The target is a DUF5063 domain-containing protein from Aquimarina.

Target sequence: MKNLKEIIIQIVQWGTTPKLPIENKELVLKQTLISLYQEYLAISGDIPEDEQEYPEAPEFSFEKISNTIRSNFPKLGFYQMILDPFEMTKPDNGLGDANDDLSDIIKDLMEVQWRFENTSDKDALWYFEFIMRNHSERHIVNILKTLKDLEEQS

Starting minibinder sequence: GREEVEREFDRVERALEERRSELRRMAEAGIDRPRALVLLSQVSEYQRQVARARELARRGRDRRAIIEYLKFAARSGFASEEAAEALRAVRAS

Predicted complex (target, then binder):
Amino acid sequence: MKNLKEIIIQIVQWGTTPKLPIENKELVLKQTLISLYQEYLAISGDIPEDEQEYPEAPEFSFEKISNTIRSNFPKLGFYQMILDPFEMTKPDNGLGDANDDLSDIIKDLMEVQWRFENTSDKDALWYFEFIMRNHSERHIVNILKTLKDLEEQS
Amino acid sequence: GREEVEREFDRVERALEERRSELRRMAEAGIDRPRALVLLSQVSEYQRQVARARELARRGRDRRAIIEYLKFAARSGFASEEAAEALRAVRAS
């Protein structure tokens, strides 16, 4: 489906509108993150760069996004993380934070949205593939696992 | 030039590794352990992104992607000045 813009709007709302009156928020988040991932995976080759020069996107406030997410998803928090999952003899542990994961995703998507509105569709799609592959995708995987782990605690 | 870009990437990678080592020591000593462990995860992500940007720079390809990686690293708070200097070097080359 060619509604990437609609999926982005839905996801970004979690970090821009406090206390959204939506039932089953975790299920909706899971469904829309899966839809976003599917749009990314459907990109089947290099997206050509737009040759035009464009102004820089504004800086989006991570703290403001994170606080809004907490109002919508208070259970998203810390989880155990293995930094090198294929190192079997010298474990290297860290912590993830699912609120930060979603904040990172939304901040990435707010720039994609800004480019759709202020530069070009070609530029926005190039950036979407770039930022998904290099940053957003891992955070999506982290949240999806966290949502499943939280479900099993109930 | 190309040699300057390599030196700037060396500086960025050393700065990130120094921060990673510092955070690991803090976590092992129990000093602000949950925060240190979160920051370790974040530094690891930035190390991977900088390494990818460096590989692209060595191939002379994807200059726009290199710029985006370095802009991202410059906003990170871990090696921001070093990443900004590397970005200026890439833009000047």

All structures and binding outcomes here are computational predictions, modelled rather than measured.

## Round 1: Val38His, Gln49Met and Arg75Lys

Val38His and Gln49Met in the binder's helix 2, together with Arg75Lys in helix 3, are expected to help. His38 keeps valine's packing against target Phe78 and Leu95, while its larger, polar ring also reaches Asp97 and hydrogen-bonds to Asp100. Met49 gives up a hydrogen bond to the backbone of target Asn134, and Lys75 rests against target Glu59 where arginine made a salt bridge.

The histidine's added contacts are a plausible source of the gain, though no mutation is tested alone here. This triple mutant becomes the current lead.

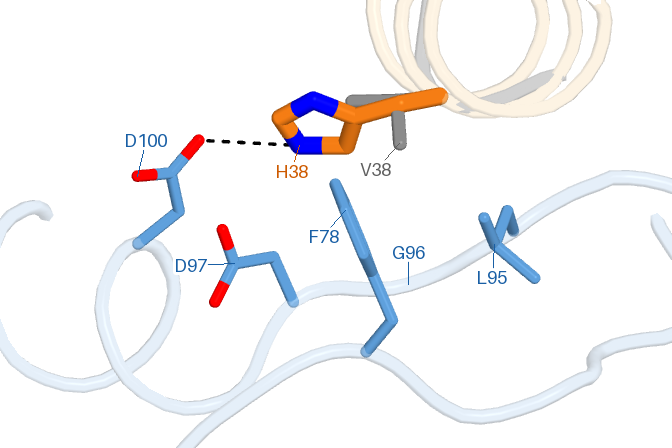
Val38His near target Phe78, Leu95, Gly96, Asp97 and Asp100, with the old side chain gray, the new one orange and target residues blue. Dashes in these pictures mark polar contacts in a single prediction; the text goes by what most predictions agree on, which may be fewer bonds.

## Round 2: Arg91Met

With Arg91Met in helix 4, predicted affinity falls sharply. Arginine forms a salt bridge with target Glu56, whereas neutral methionine finds no lasting partner. The lost charge pair is the likely cost, and Arg91 stays.

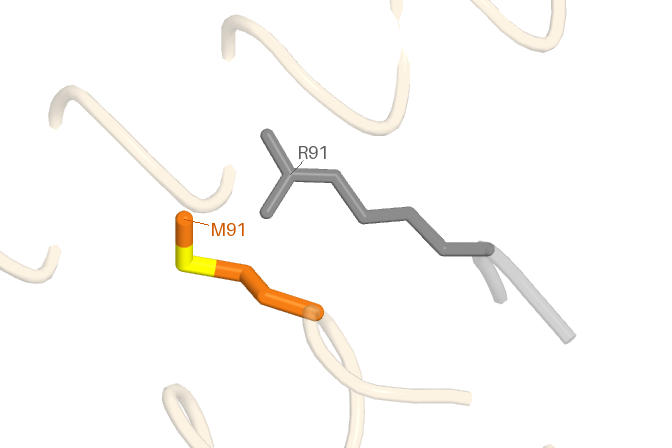
Arg91Met, with the old binder laid onto the new pose and no target residue near enough to draw.

## Round 3: Glu45Asn

Glu45Asn in helix 2 is disfavored by the calculation. Glutamate hydrogen-bonds to target His139, while the shorter asparagine only grazes Arg138. Binder Arg20 also loses its salt bridge to target Asp92. The bond to His139 seems worth having even with the target's negative Asp104 nearby, and the current lead keeps Glu45.

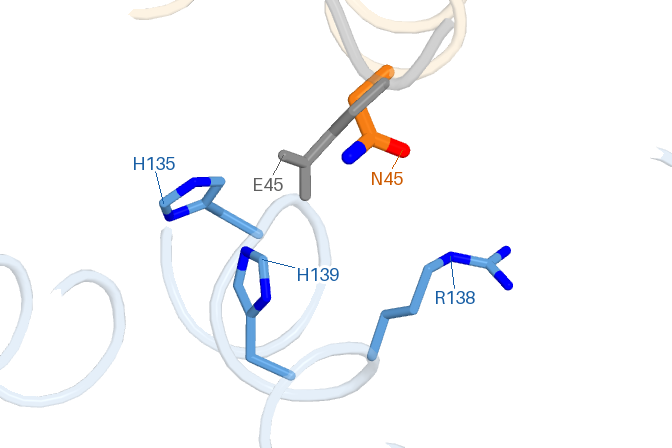
Glu45Asn beside target His135, Arg138 and His139.

## Round 4: Ser44Glu, Glu68Val and Lys75Arg

Combining Ser44Glu in helix 2 with Glu68Val and Lys75Arg in helix 3 is expected to hurt badly. Glu44 meets target Leu83 more fully than serine does, but brings negative charge near Asp92. Val68 retains contact with target Tyr127 and Phe130 while losing Trp126 and the salt bridge to Arg115. Arg75 still touches target Glu59 but approaches the positive Lys107. Both repulsion and lost packing may contribute, and all three mutations are dropped.

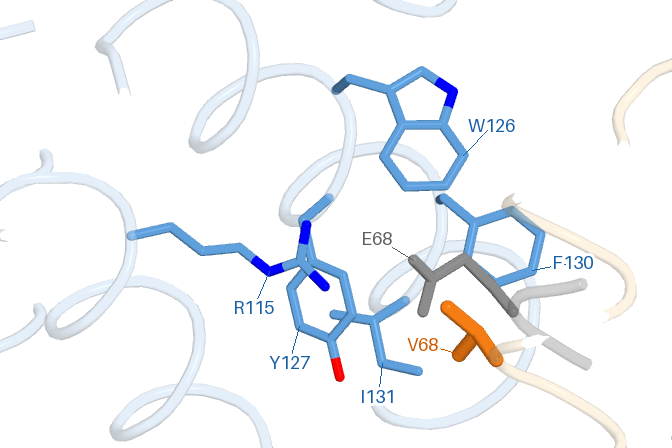
Glu68Val among target Arg115, Trp126, Tyr127, Phe130 and Ile131.

## Round 5: Tyr69Leu

With Tyr69Leu in helix 3, predicted affinity rises. Leucine lies against target Phe130 and Asn134 as tyrosine does, without the hydrogen bond to Asn134. Elsewhere, binder Arg48 and Met49 settle against target Arg138 and His135, and binder Lys71 is no longer close to the like charge of target Arg115. Binder Glu68, however, loses contact with target Arg115 and Tyr127.

A smaller hydrophobic side chain may let helix 2 sit more snugly, outweighing the lost polar contacts. Leu69 joins the current lead.

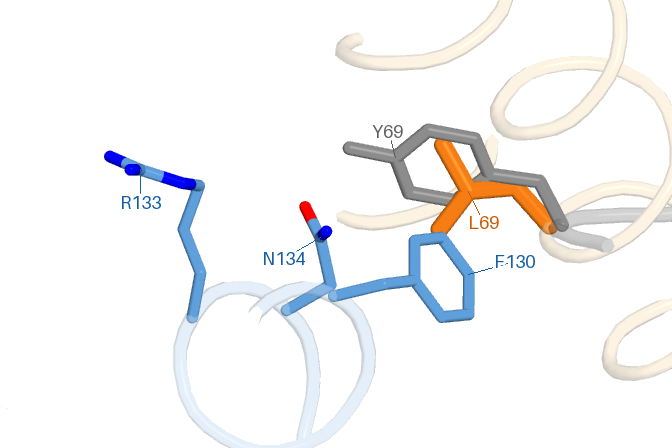
Tyr69Leu beside target Phe130, Arg133 and Asn134.

## Round 6: Arg11Lys

Arg11Lys in helix 1 leaves predicted affinity about the same. Neither side chain engages the target consistently and the charge is conserved, so there is little reason for an effect. Arg11 is retained.

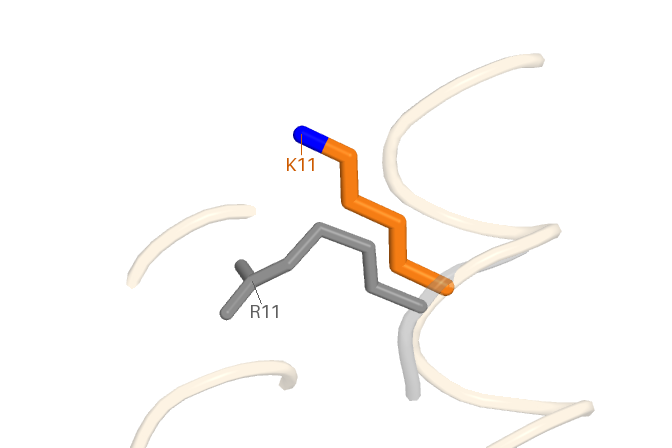
Arg11Lys, with no target residue close enough to show.

## Round 7: Leu37Ile, Ala65Ile and Glu68Gln

Leu37Ile in helix 2, with Ala65Ile and Glu68Gln in helix 3, is disfavored by the calculation. Ile37 still covers target Gly94 and Leu95, but its backbone hydrogen bond to Leu95 disappears, and binder His38 leaves target Phe78. Ile65 and Gln68 preserve the packing against target Trp126 and Phe130, and glutamine removes a like charge near Glu111. The losses suggest trouble around position 37, although the blame cannot be separated. None of these mutations is kept.

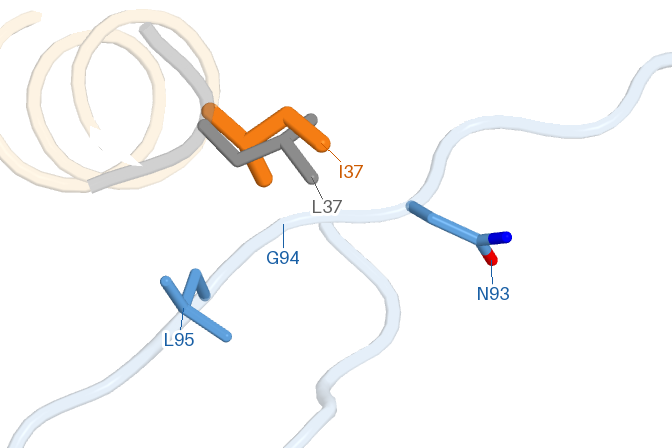
Leu37Ile alongside target Asn93, Gly94 and Leu95.

## Round 8: Arg63Tyr

Arg63Tyr, at the start of helix 3, is neither favored nor disfavored by the calculation. Arginine only brushes target Glu49, and the tyrosine variant makes a backbone hydrogen bond to it. Such a bond needs no particular side chain and apparently adds little. The current lead is unchanged.

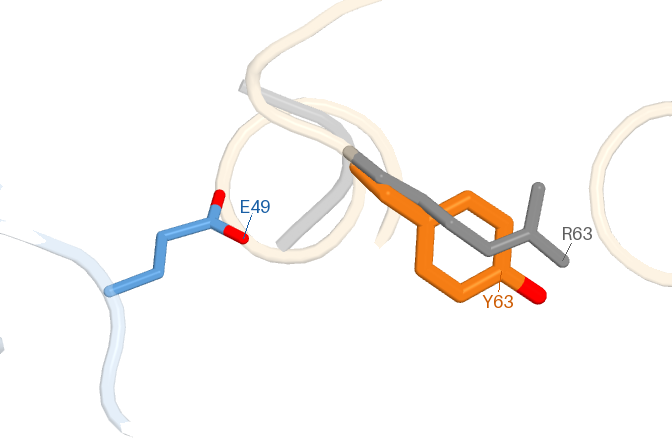
Arg63Tyr next to target Glu49.

## Round 9: Leu37Val

On its own, Leu37Val is expected to hurt. Valine preserves both the packing against target Gly94 and Leu95 and the backbone bond to Leu95, so the contacts do not explain the result. Like isoleucine, valine branches at its beta carbon, which may fit poorly where a helix presses against a target strand. Leu37 stays.

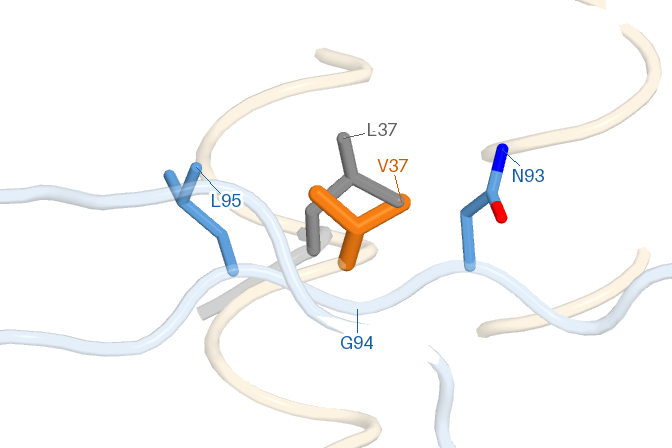
Leu37Val alongside target Asn93, Gly94 and Leu95.

## Round 10: Leu37Pro

With Leu37Pro, predicted affinity holds steady. Proline maintains leucine's contacts with target Gly94 and Leu95, including the backbone bond, while binder Pro34 and Leu40 gain packing against target Phe78 and Leu83. Proline is often tolerated near the start of a helix, and its result suggests that shape matters more here than length. It offers no advantage and is not adopted.

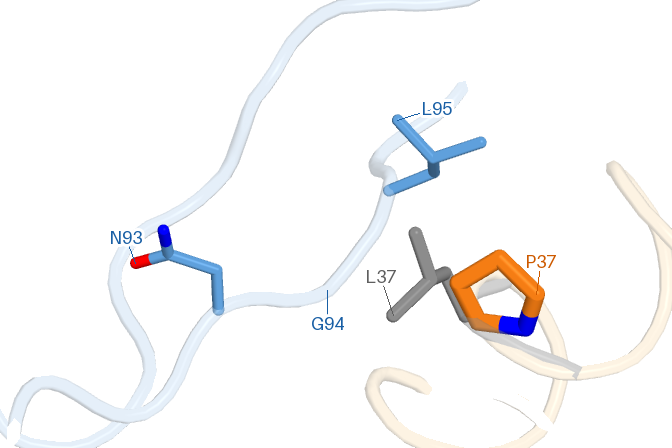
Leu37Pro alongside target Asn93, Gly94 and Leu95.

## Round 11: Arg64Met

Arg64Met in helix 3 is expected to make little difference. Methionine keeps the packing against target Glu49 and Trp126 and the backbone bond to Glu49. It sheds both a salt bridge to target Asp123 and a like charge near target Arg115, which now pairs with binder Glu68. These changes may cancel out, and Arg64 remains.

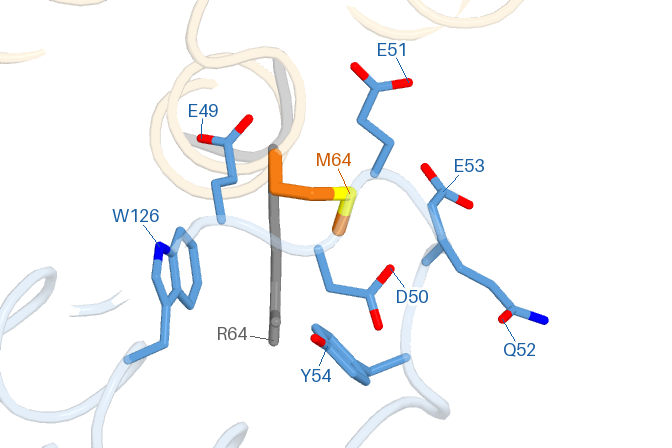
Arg64Met with target Glu49 through Tyr54 and Trp126.

## Round 12: Leu40Phe, Glu68Asp and Leu69Pro

Leu40Phe in helix 2, plus Glu68Asp and Leu69Pro in helix 3, is strongly disfavored by the calculation. Phe40 makes fuller contact with target Leu83. The shorter Asp68 pairs with target Arg115 but no longer lies against Trp126 and Phe130, and Pro69 loses Asn134 and scarcely reaches Phe130. Lost aromatic packing and a proline in mid-helix are both plausible causes. The set is discarded.

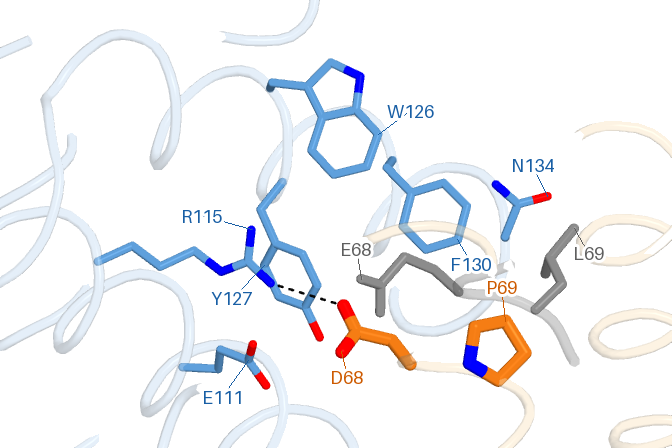
Glu68Asp and Leu69Pro among target Glu111, Arg115, Trp126, Tyr127, Phe130 and Asn134.

## Round 13: Arg20His

With Arg20His in helix 1, predicted affinity hardly moves. The salt bridge to target Asp92 gives way to glancing contact with Leu83 and Asp92. That bridge may be dispensable because binder Arg24 also pairs with Asp92. The current lead keeps Arg20.

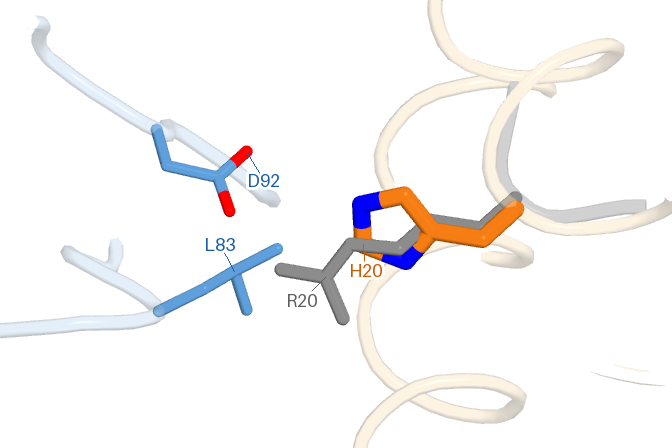
Arg20His near target Leu83 and Asp92.

## Round 14: Arg20Tyr

Arg20Tyr is neutral in the calculation. Tyrosine replaces the salt bridge with a hydrogen bond to target Asp92 and leans on Leu83, while binder Arg24 and Leu37 pick up contacts with target Asn93. Added contacts need not raise predicted affinity, and the mutation is set aside.

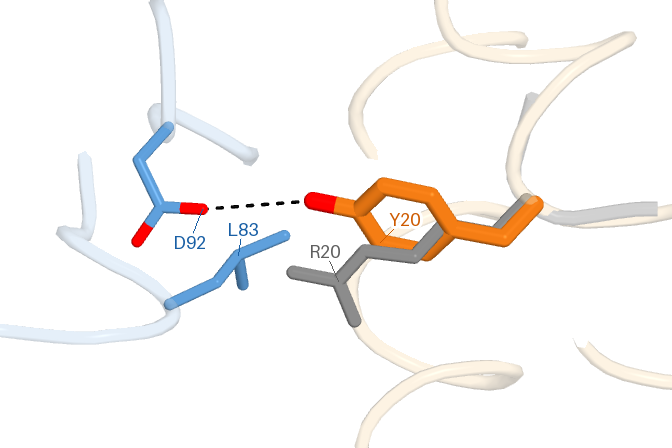
Arg20Tyr near target Leu83 and Asp92.

## Round 15: His38Thr

His38Thr in helix 2 is expected neither to help nor to hurt. Threonine only skims target Phe78 and Leu95, and loses the contact with Asp97 and the hydrogen bond to Asp100. The contacts do not explain this tolerance, which cautions against crediting His38 alone for round 1. His38 is kept.

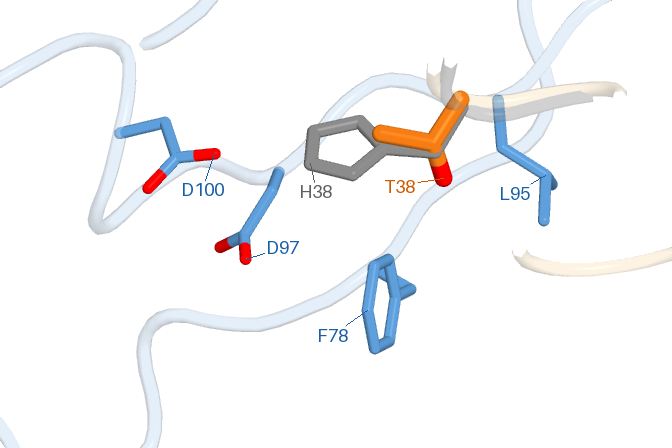
His38Thr near target Phe78, Leu95, Asp97 and Asp100.

## The resulting design

The best design carries Val38His, Gln49Met, Tyr69Leu and Arg75Lys. Its predicted affinity is far above that of the start, and its interface is modelled with confidence.

Final sequence: GREEVEREFDRVERALEERRSELRRMAEAGIDRPRALHLLSQVSEYQRMVARARELARRGRDRRAIIELLKFAAKSGFASEEAAEALRAVRAS

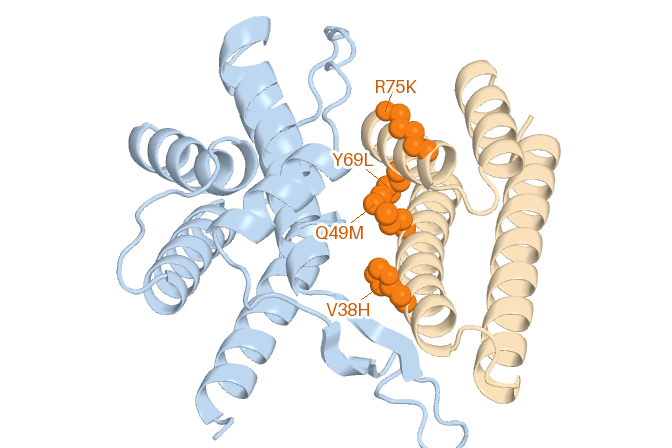
The whole final complex, with the target pale blue, the binder pale orange and side chains that differ from the start as orange spheres.

The predictions favor a binder whose helix 2 lies against the target strand at Gly94 and Leu95, with binder Leu37 and Ser41 hydrogen-bonding to its backbone. Position 37 accepts leucine or proline, and position 45 prefers glutamate, which reaches target His139, to asparagine. On helix 3, leucine suits position 69 better than tyrosine, and binder positions 64, 65, 68, 69 and 72 together cover the target's aromatic surface around Trp126, Phe130 and His135.

Positive binder side chains complement the target's acids, with Lys71 facing Glu56 and Lys75 facing Glu59. Arginine is strongly preferred to methionine at 91, although its bridge to target Glu56 is not a steady feature of the final model. His38, Met49 and Lys75 are favored as a group, while positions 11, 20, 38, 63 and 64 tolerate the single substitutions tried.

The calculations argue against beta-branching at 37 and removing the charge at 45 or 91. Less certainly, since the evidence comes from combined mutations, they also discourage shortening Glu68, placing proline at 69, and bringing like charges near target Asp92 or Lys107.